Target, a DUF695 domain-containing protein: MKFTYTLNNIGWADVYLQIGESEIYIFPSYLSEPLVDLVRSVELLLPECTPQDEIKSIVYFDWNSEPAIHNWKIEMKSKEKIQINITVYDEGIKTIPGKLEFSEECNLNEFISEVVQFMEALLRDHGILGYRKQWYAQDFPMSSYLQLKYYILNQSSFPLQIRNPNNEWIEKLETSLKDEINILKKLIM

Starting minibinder: MRRRFRGMTPDERERFIEALEKQLKRLIPFFERAVANPGVYTPAFIARLRNNIIQIEEDIEELQ

Predicted complex (target, then binder):
Amino acid sequence: MKFTYTLNNIGWADVYLQIGESEIYIFPSYLSEPLVDLVRSVELLLPECTPQDEIKSIVYFDWNSEPAIHNWKIEMKSKEKIQINITVYDEGIKTIPGKLEFSEECNLNEFISEVVQFMEALLRDHGILGYRKQWYAQDFPMSSYLQLKYYILNQSSFPLQIRNPNNEWIEKLETSLKDEINILKKLIM
Amino acid sequence: MRRRFRGMTPDERERFIEALEKQLKRLIPFFERAVANPGVYTPAFIARLRNNIIQIEEDIEELQ
């Protein structure tokens, strides 16, 4: 499997995905949020990242590649396997039938590891502020990076403290900023 | 040569060129429609499309 995501000219990206015999190139723009939507959708598949009542077995999101739309469907097939389908709407008009241009099954953790790796490459190449300036839209999804990186390293949830859990007026959710910074320090090394 | 093109095999370059040409075939007609409809698309939006077309054309030239 190979999954790369690089920034091109301002507000454009070059994306490549290969699984087995299948490959696809996608050139999304900032008219959608392809990275944010991908990583937030992946988090919804994971009990380690998502509250029990919000976990999904199937997620969908659109990448806008102007004028085309690439519709992603990612489905849990087992605890360890996902199905990835990408349907292309060449004119971005969904009333015209799309064409299924990518359909492959893969290992869930291998896919997430590839996503984490290209997120690290983006941070190394641009920095946090540099990414925002180059993408020219939303910030780099730093919290998703920390959560997915922790999941790949530990196969568990990022430690969360809940203060006053029985009183919603004063309930406080906390993670360790020191532990989050330590993950980022490993990226620089 | 751009960093992202280094280390590509001849076959990888050919497939990437084909993908870039496919994107141009979608993007150029869209750009032409945007130019023809100035009340719908801002000058900044149109300039962005044009700059991306130029970048893709330059990338194809460099890969060849």

All structures were predicted, and every effect described rests on a computed assessment of the interface rather than on measurement.

The first candidate carried R15L in helix 1 of the binder, where R15 lay against target E23 and formed a salt bridge with it. The modelled interaction became much weaker, and no reliable binding pose emerged. Leucine cannot pair with a carboxylate, so the lost charge was the likely cause. The starting sequence remained the working design.

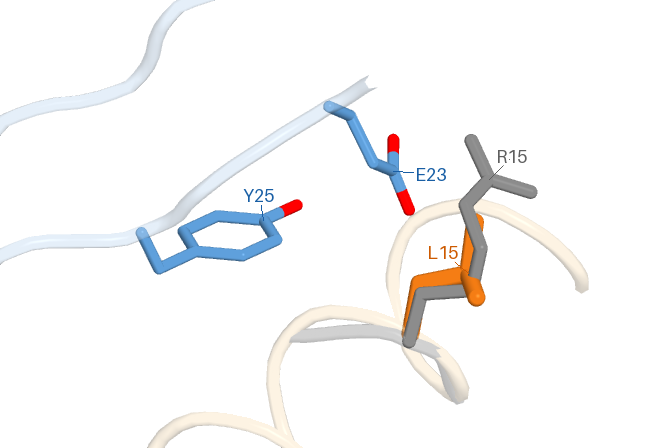
R15L laid onto the earlier design's pose near target E23 and Y25, with the old side chain gray, the new one orange and target residues blue. Only one of the repeated predictions is pictured each time, with dashes for its possible hydrogen bonds; some don't hold up in repeat predictions, and the text doesn't count them.

K22L, further along helix 1, replaced a lysine that formed a salt bridge with target E101. The calculation disfavored it. L22 made no consistent target contact, and although binder R4 now rested against target D14, this apparently did not make up for the missing ion pair.

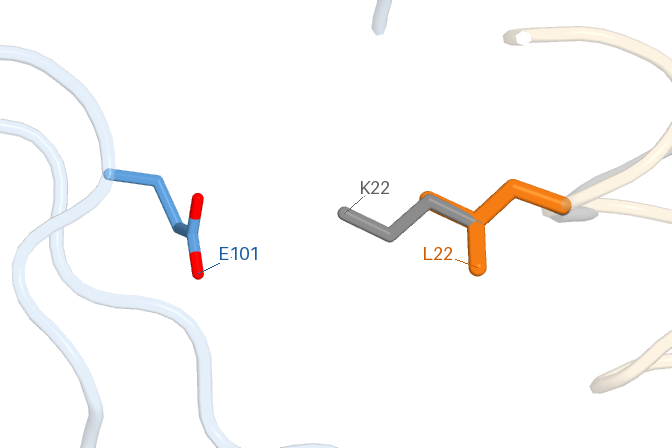
K22L with target E101.

N51Q and N52I were combined in helix 2, where N51 grazed target N9 and N52 lay against target W12. The candidate underperformed badly in silico and could not be placed with confidence. A branched, nonpolar isoleucine may fit poorly near the target's asparagines, but the two mutations were not separated.

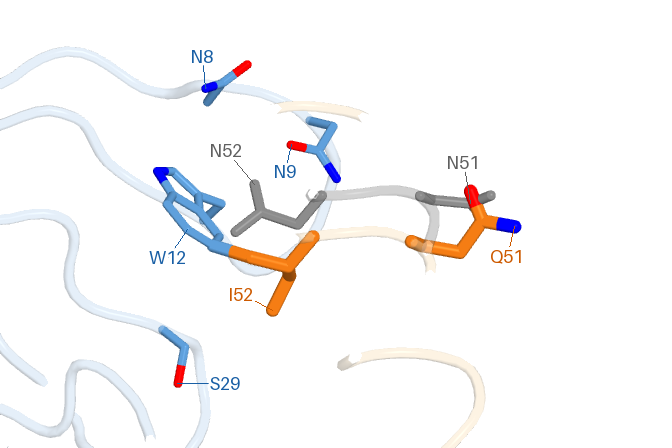
N52I and N51Q near target N8, N9, W12 and S29.

E12V and R26Y both altered helix 1. E12 only brushed target Y25, whereas R26 lay across target P67 and A68 and formed a salt bridge with D90. The pair was predicted to impair binding severely, leaving the pose uncertain. R26 had more to lose, which made it the likelier source, though E12V may have contributed.

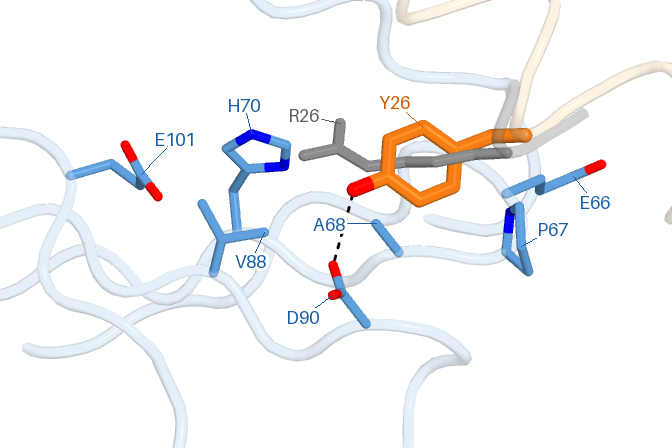
R26Y among target residues including P67, A68 and D90.

The next candidate paired L20F in helix 1 with L49K in helix 2. Both leucines covered target aromatic rings, F27 and W12 respectively. This was expected to be a far weaker binder, and it yielded no dependable pose. Added bulk beside F27 or a charge at the nonpolar W12 contact could each have been responsible.

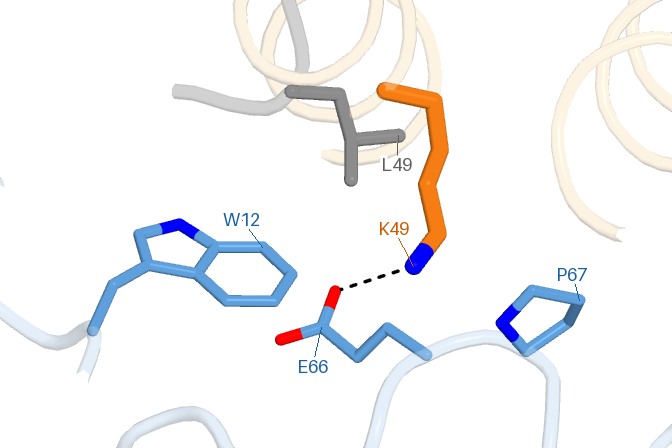
L49K near target W12, E66 and P67.

R26H changed only the arginine that spanned target P67, A68 and D90. The calculation strongly disfavored it and did not settle on a binding mode. Histidine, like tyrosine, offers a ring without a dependable positive charge, suggesting that this site needed arginine's charge and flexible reach.

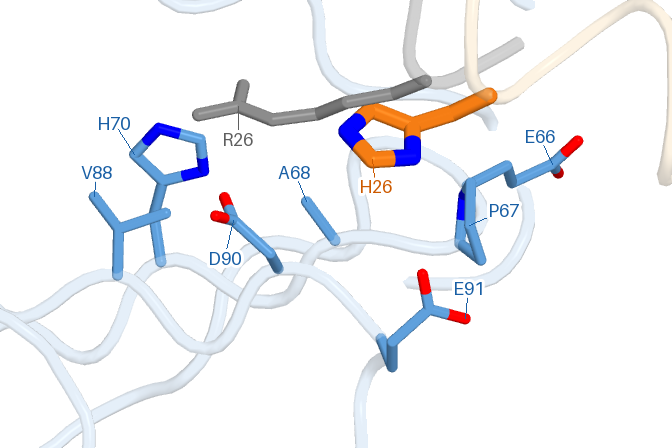
R26H among target residues including P67, A68 and D90.

R3I and R48E removed two arginines. R3, in the binder's N-terminal loop, paired with target D125, while R48 in helix 2 lay against target Y30 and paired with E66. The modelled interaction weakened. I3 had no persistent contact, and E48 made a hydrogen bond to target Y30 but no salt bridge. Either lost pairing could have mattered, as could placing an acid near E66.

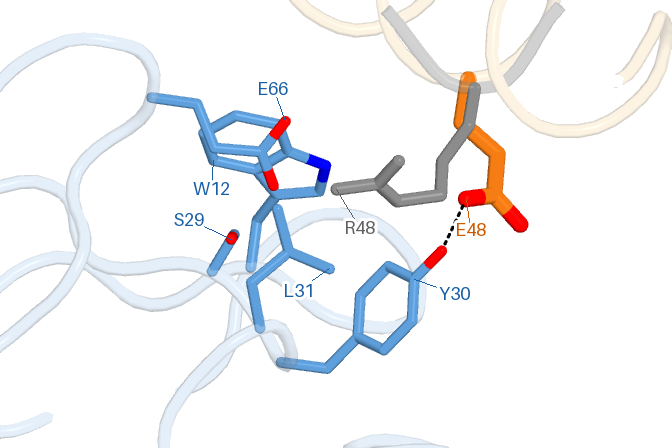
R48E near target W12, Y30, L31 and E66.

F16A in helix 1 was tested with R48M. F16 sat against target Y25 and F27, and R48 engaged target Y30 and E66. Predicted binding fell sharply, with no trustworthy pose. Alanine probably left the aromatic surface uncovered, and methionine could not pair with E66, but the share of each was unknown.

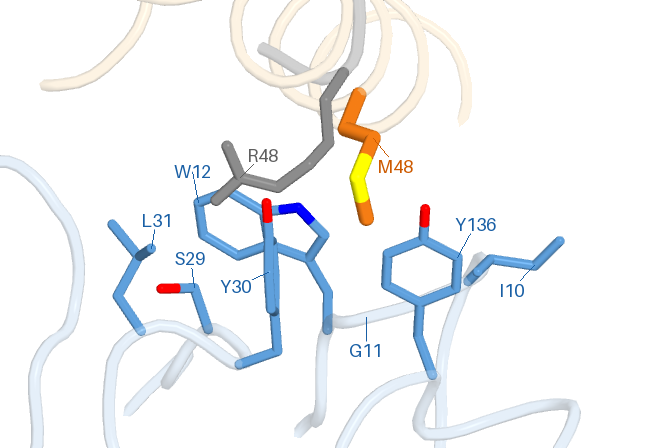
R48M near target W12, S29, Y30 and L31.

R33K substituted lysine for the helix 1 arginine that formed a salt bridge with target E91. It underperformed by a wide margin in silico, and its placement was unreliable. Arginine's longer reach and broader hydrogen-bonding group may have mattered, but the contacts did not explain so large an effect with the charge retained.

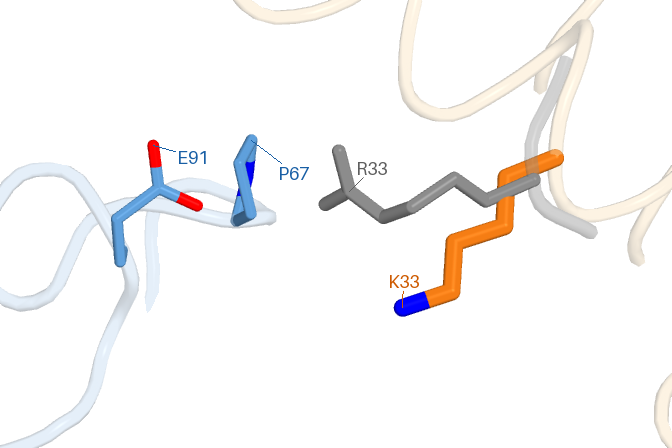
R33K with target P67 and E91.

R15Q put a neutral amide in place of the arginine paired with target E23. It was predicted to impair binding greatly and gave no convincing pose. Together with R15L, this suggested that polarity alone could not stand in for the positive charge.

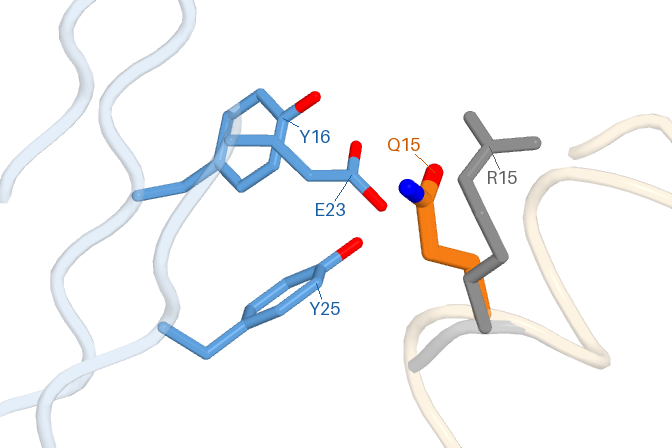
R15Q laid onto the earlier design's pose near target Y16, E23 and Y25.

R15N altered the same E23 partner, this time alongside F45T in helix 2, where F45 contacted target L31. The modelled interaction was again much weaker and the pose unresolved. Losing R15 was probably sufficient, given the single mutations there, so little could be learned about F45T.

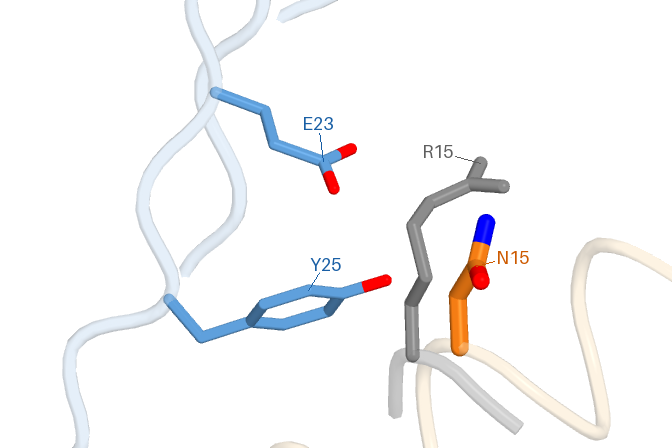
R15N near target E23 and Y25.

N52Q lengthened by one methylene the helix 2 side chain that lay against target W12. This candidate outperformed the working design in silico. Q52 kept the W12 contact and added a hydrogen bond to target N9, probably because the longer chain brought its amide within reach. N52Q was carried forward into the new working design.

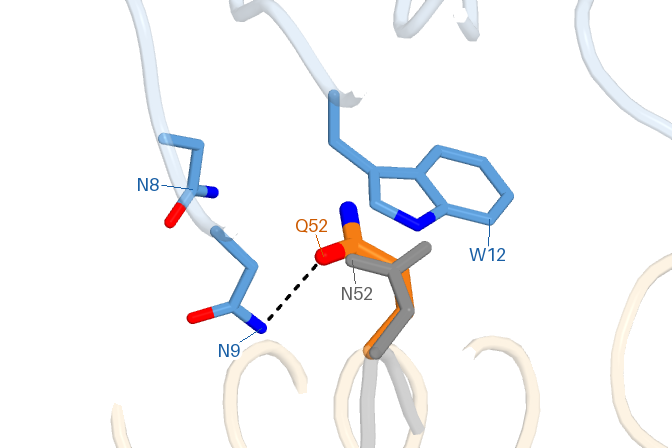
N52Q with target N8, N9 and W12.

R4Q and R48G came next. In the working design, loop residue R4 only skimmed target T6 and D14, while R48 lay against target W12 and Y30 and paired with E66. The candidate was expected to be a weaker binder. Q4 remained marginal, and G48 kept just a faint contact with W12. Binder R2 gained a hydrogen bond to target N8, and binder F45 a contact with E66, but these apparently did not compensate. Removal of the R48 side chain was the more plausible cause.

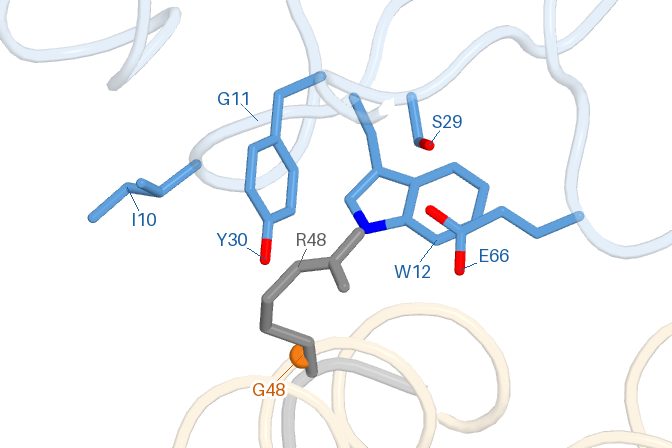
R48G near target W12, Y30 and E66.

F45N and Q52W changed the helix 2 residues that touched target L31 and target N9 and W12, respectively. The calculation disfavored the combination. N45 lost regular contact with the target, while W52 lay against N8, N9 and W12 without the hydrogen bond to N9. Binder Q23 gained a hydrogen bond to the backbone of target E66. The larger ring may have been a poor exchange for the amide, although the lost L31 contact was an equally possible reason.

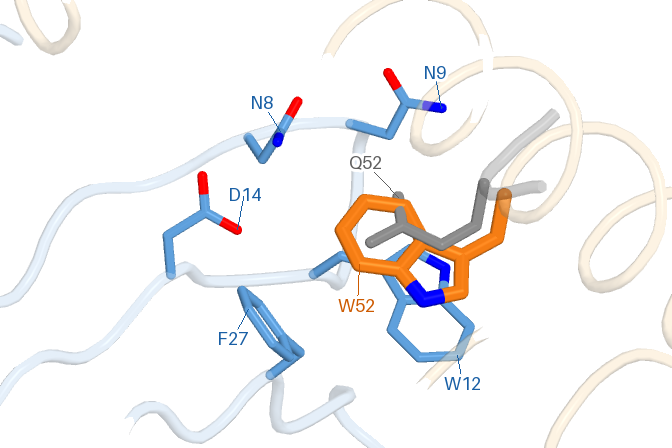
Q52W among target N8, N9, W12, D14 and F27.

F16K and F30Y replaced two phenylalanines in helix 1. F16 rested on target Y25 and F27, and F30 on target E66 and P67. The modelled interaction grew stronger. K16 gave up F27 but stayed against Y25 and formed a salt bridge with target D14. Binder Y30 preserved the old ring's contacts and added a hydrogen bond to E66, and binder Q23 also bonded to the E66 backbone. Each new side chain thus combined nonpolar contact with a polar bond to an acid, a plausible basis for the gain, though neither was tested alone. Both mutations joined N52Q in the working design.

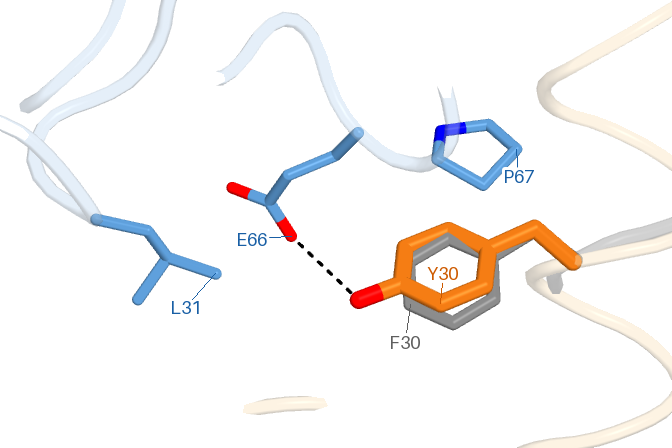
F30Y with target L31, E66 and P67.

R15D reversed the charge paired with target E23, and D59Q changed a helix 2 residue that lightly touched target N8. The candidate was strongly disfavored by the calculation and had no reliable pose. Aspartate would be expected to repel E23, in keeping with the other substitutions of R15. Any effect of D59Q could not be distinguished.

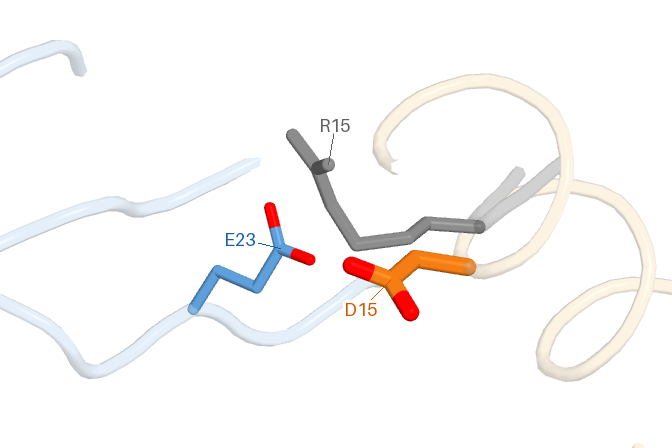
R15D with target E23.

I28V in helix 1 was combined with N51D in helix 2. I28 had no regular target contact, and N51 now made a backbone hydrogen bond to target N9. Predicted binding was essentially unchanged. V28 stayed out of contact and D51 kept the bond, which presumably depended little on the side chain. Neither mutation was retained.

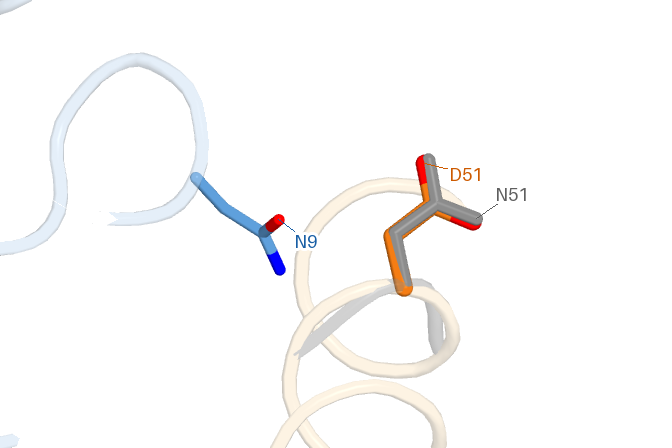
N51D with target N9.

L27I exchanged one isomer for another at a helix 1 position that only grazed target W12, E66 and P67. The candidate performed about as well as the working design in silico. I27 made the same light contacts, probably too slight for the altered branching to matter, and the mutation was not kept.

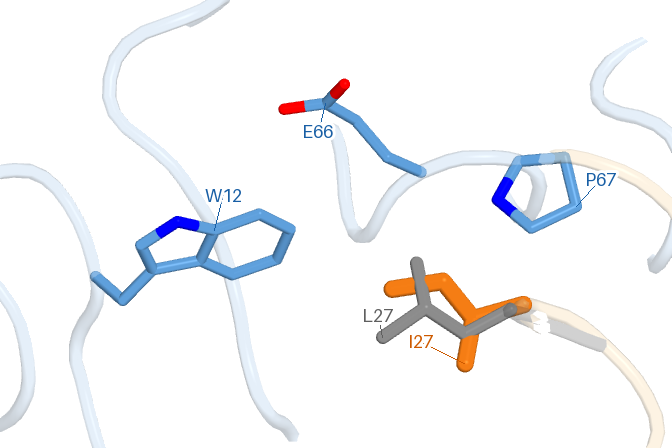
L27I near target W12, E66 and P67.

The best design overall therefore carried F16K, F30Y and N52Q. It had a confidently predicted interface and was expected to be a much stronger binder than the starting sequence.

Final design: MRRRFRGMTPDERERKIEALEKQLKRLIPYFERAVANPGVYTPAFIARLRNQIIQIEEDIEELQ

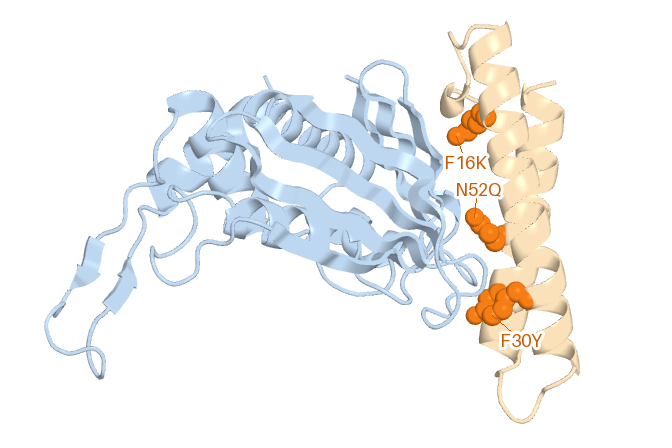
The final complex, with the target pale blue, the binder pale orange and the side chains changed by F16K, F30Y and N52Q as orange spheres.

Overall, the predictions favored a binder that met this target's acidic residues with long, positively charged side chains. The clearest cases were binder R15 at target E23, R26 at D90 and K22 at E101. Binder R48 at target E66 and K16 at D14 fitted the pattern, although they were tested only in paired mutations, and R4 also paired with D14 in the final model. Arginine was strongly preferred to lysine at binder position 33, even though its salt bridge with target E91 was not among the final contacts.

Between the charges, binder A19, L20 and Q23 covered target F27, A19 and K16 covered Y25, and L49 covered W12, consistent with a need for aliphatic surface against these rings. The favored designs also used side chains that could both pack and hydrogen-bond: glutamine at binder position 52 for target W12 and N9, tyrosine at position 30 for target P67 and E66, and Q23 for the backbone of target S65 and E66. Binder positions 27, 28 and 51 tolerated the conservative mutations L27I, I28V and N51D. The predictions argued against neutralizing or reversing the basic residues at positions 15, 22, 26 and 48, against rings at position 26 and, less certainly, against a charge at 49, added bulk at 20, alanine at 16 or a nonpolar side chain at 52.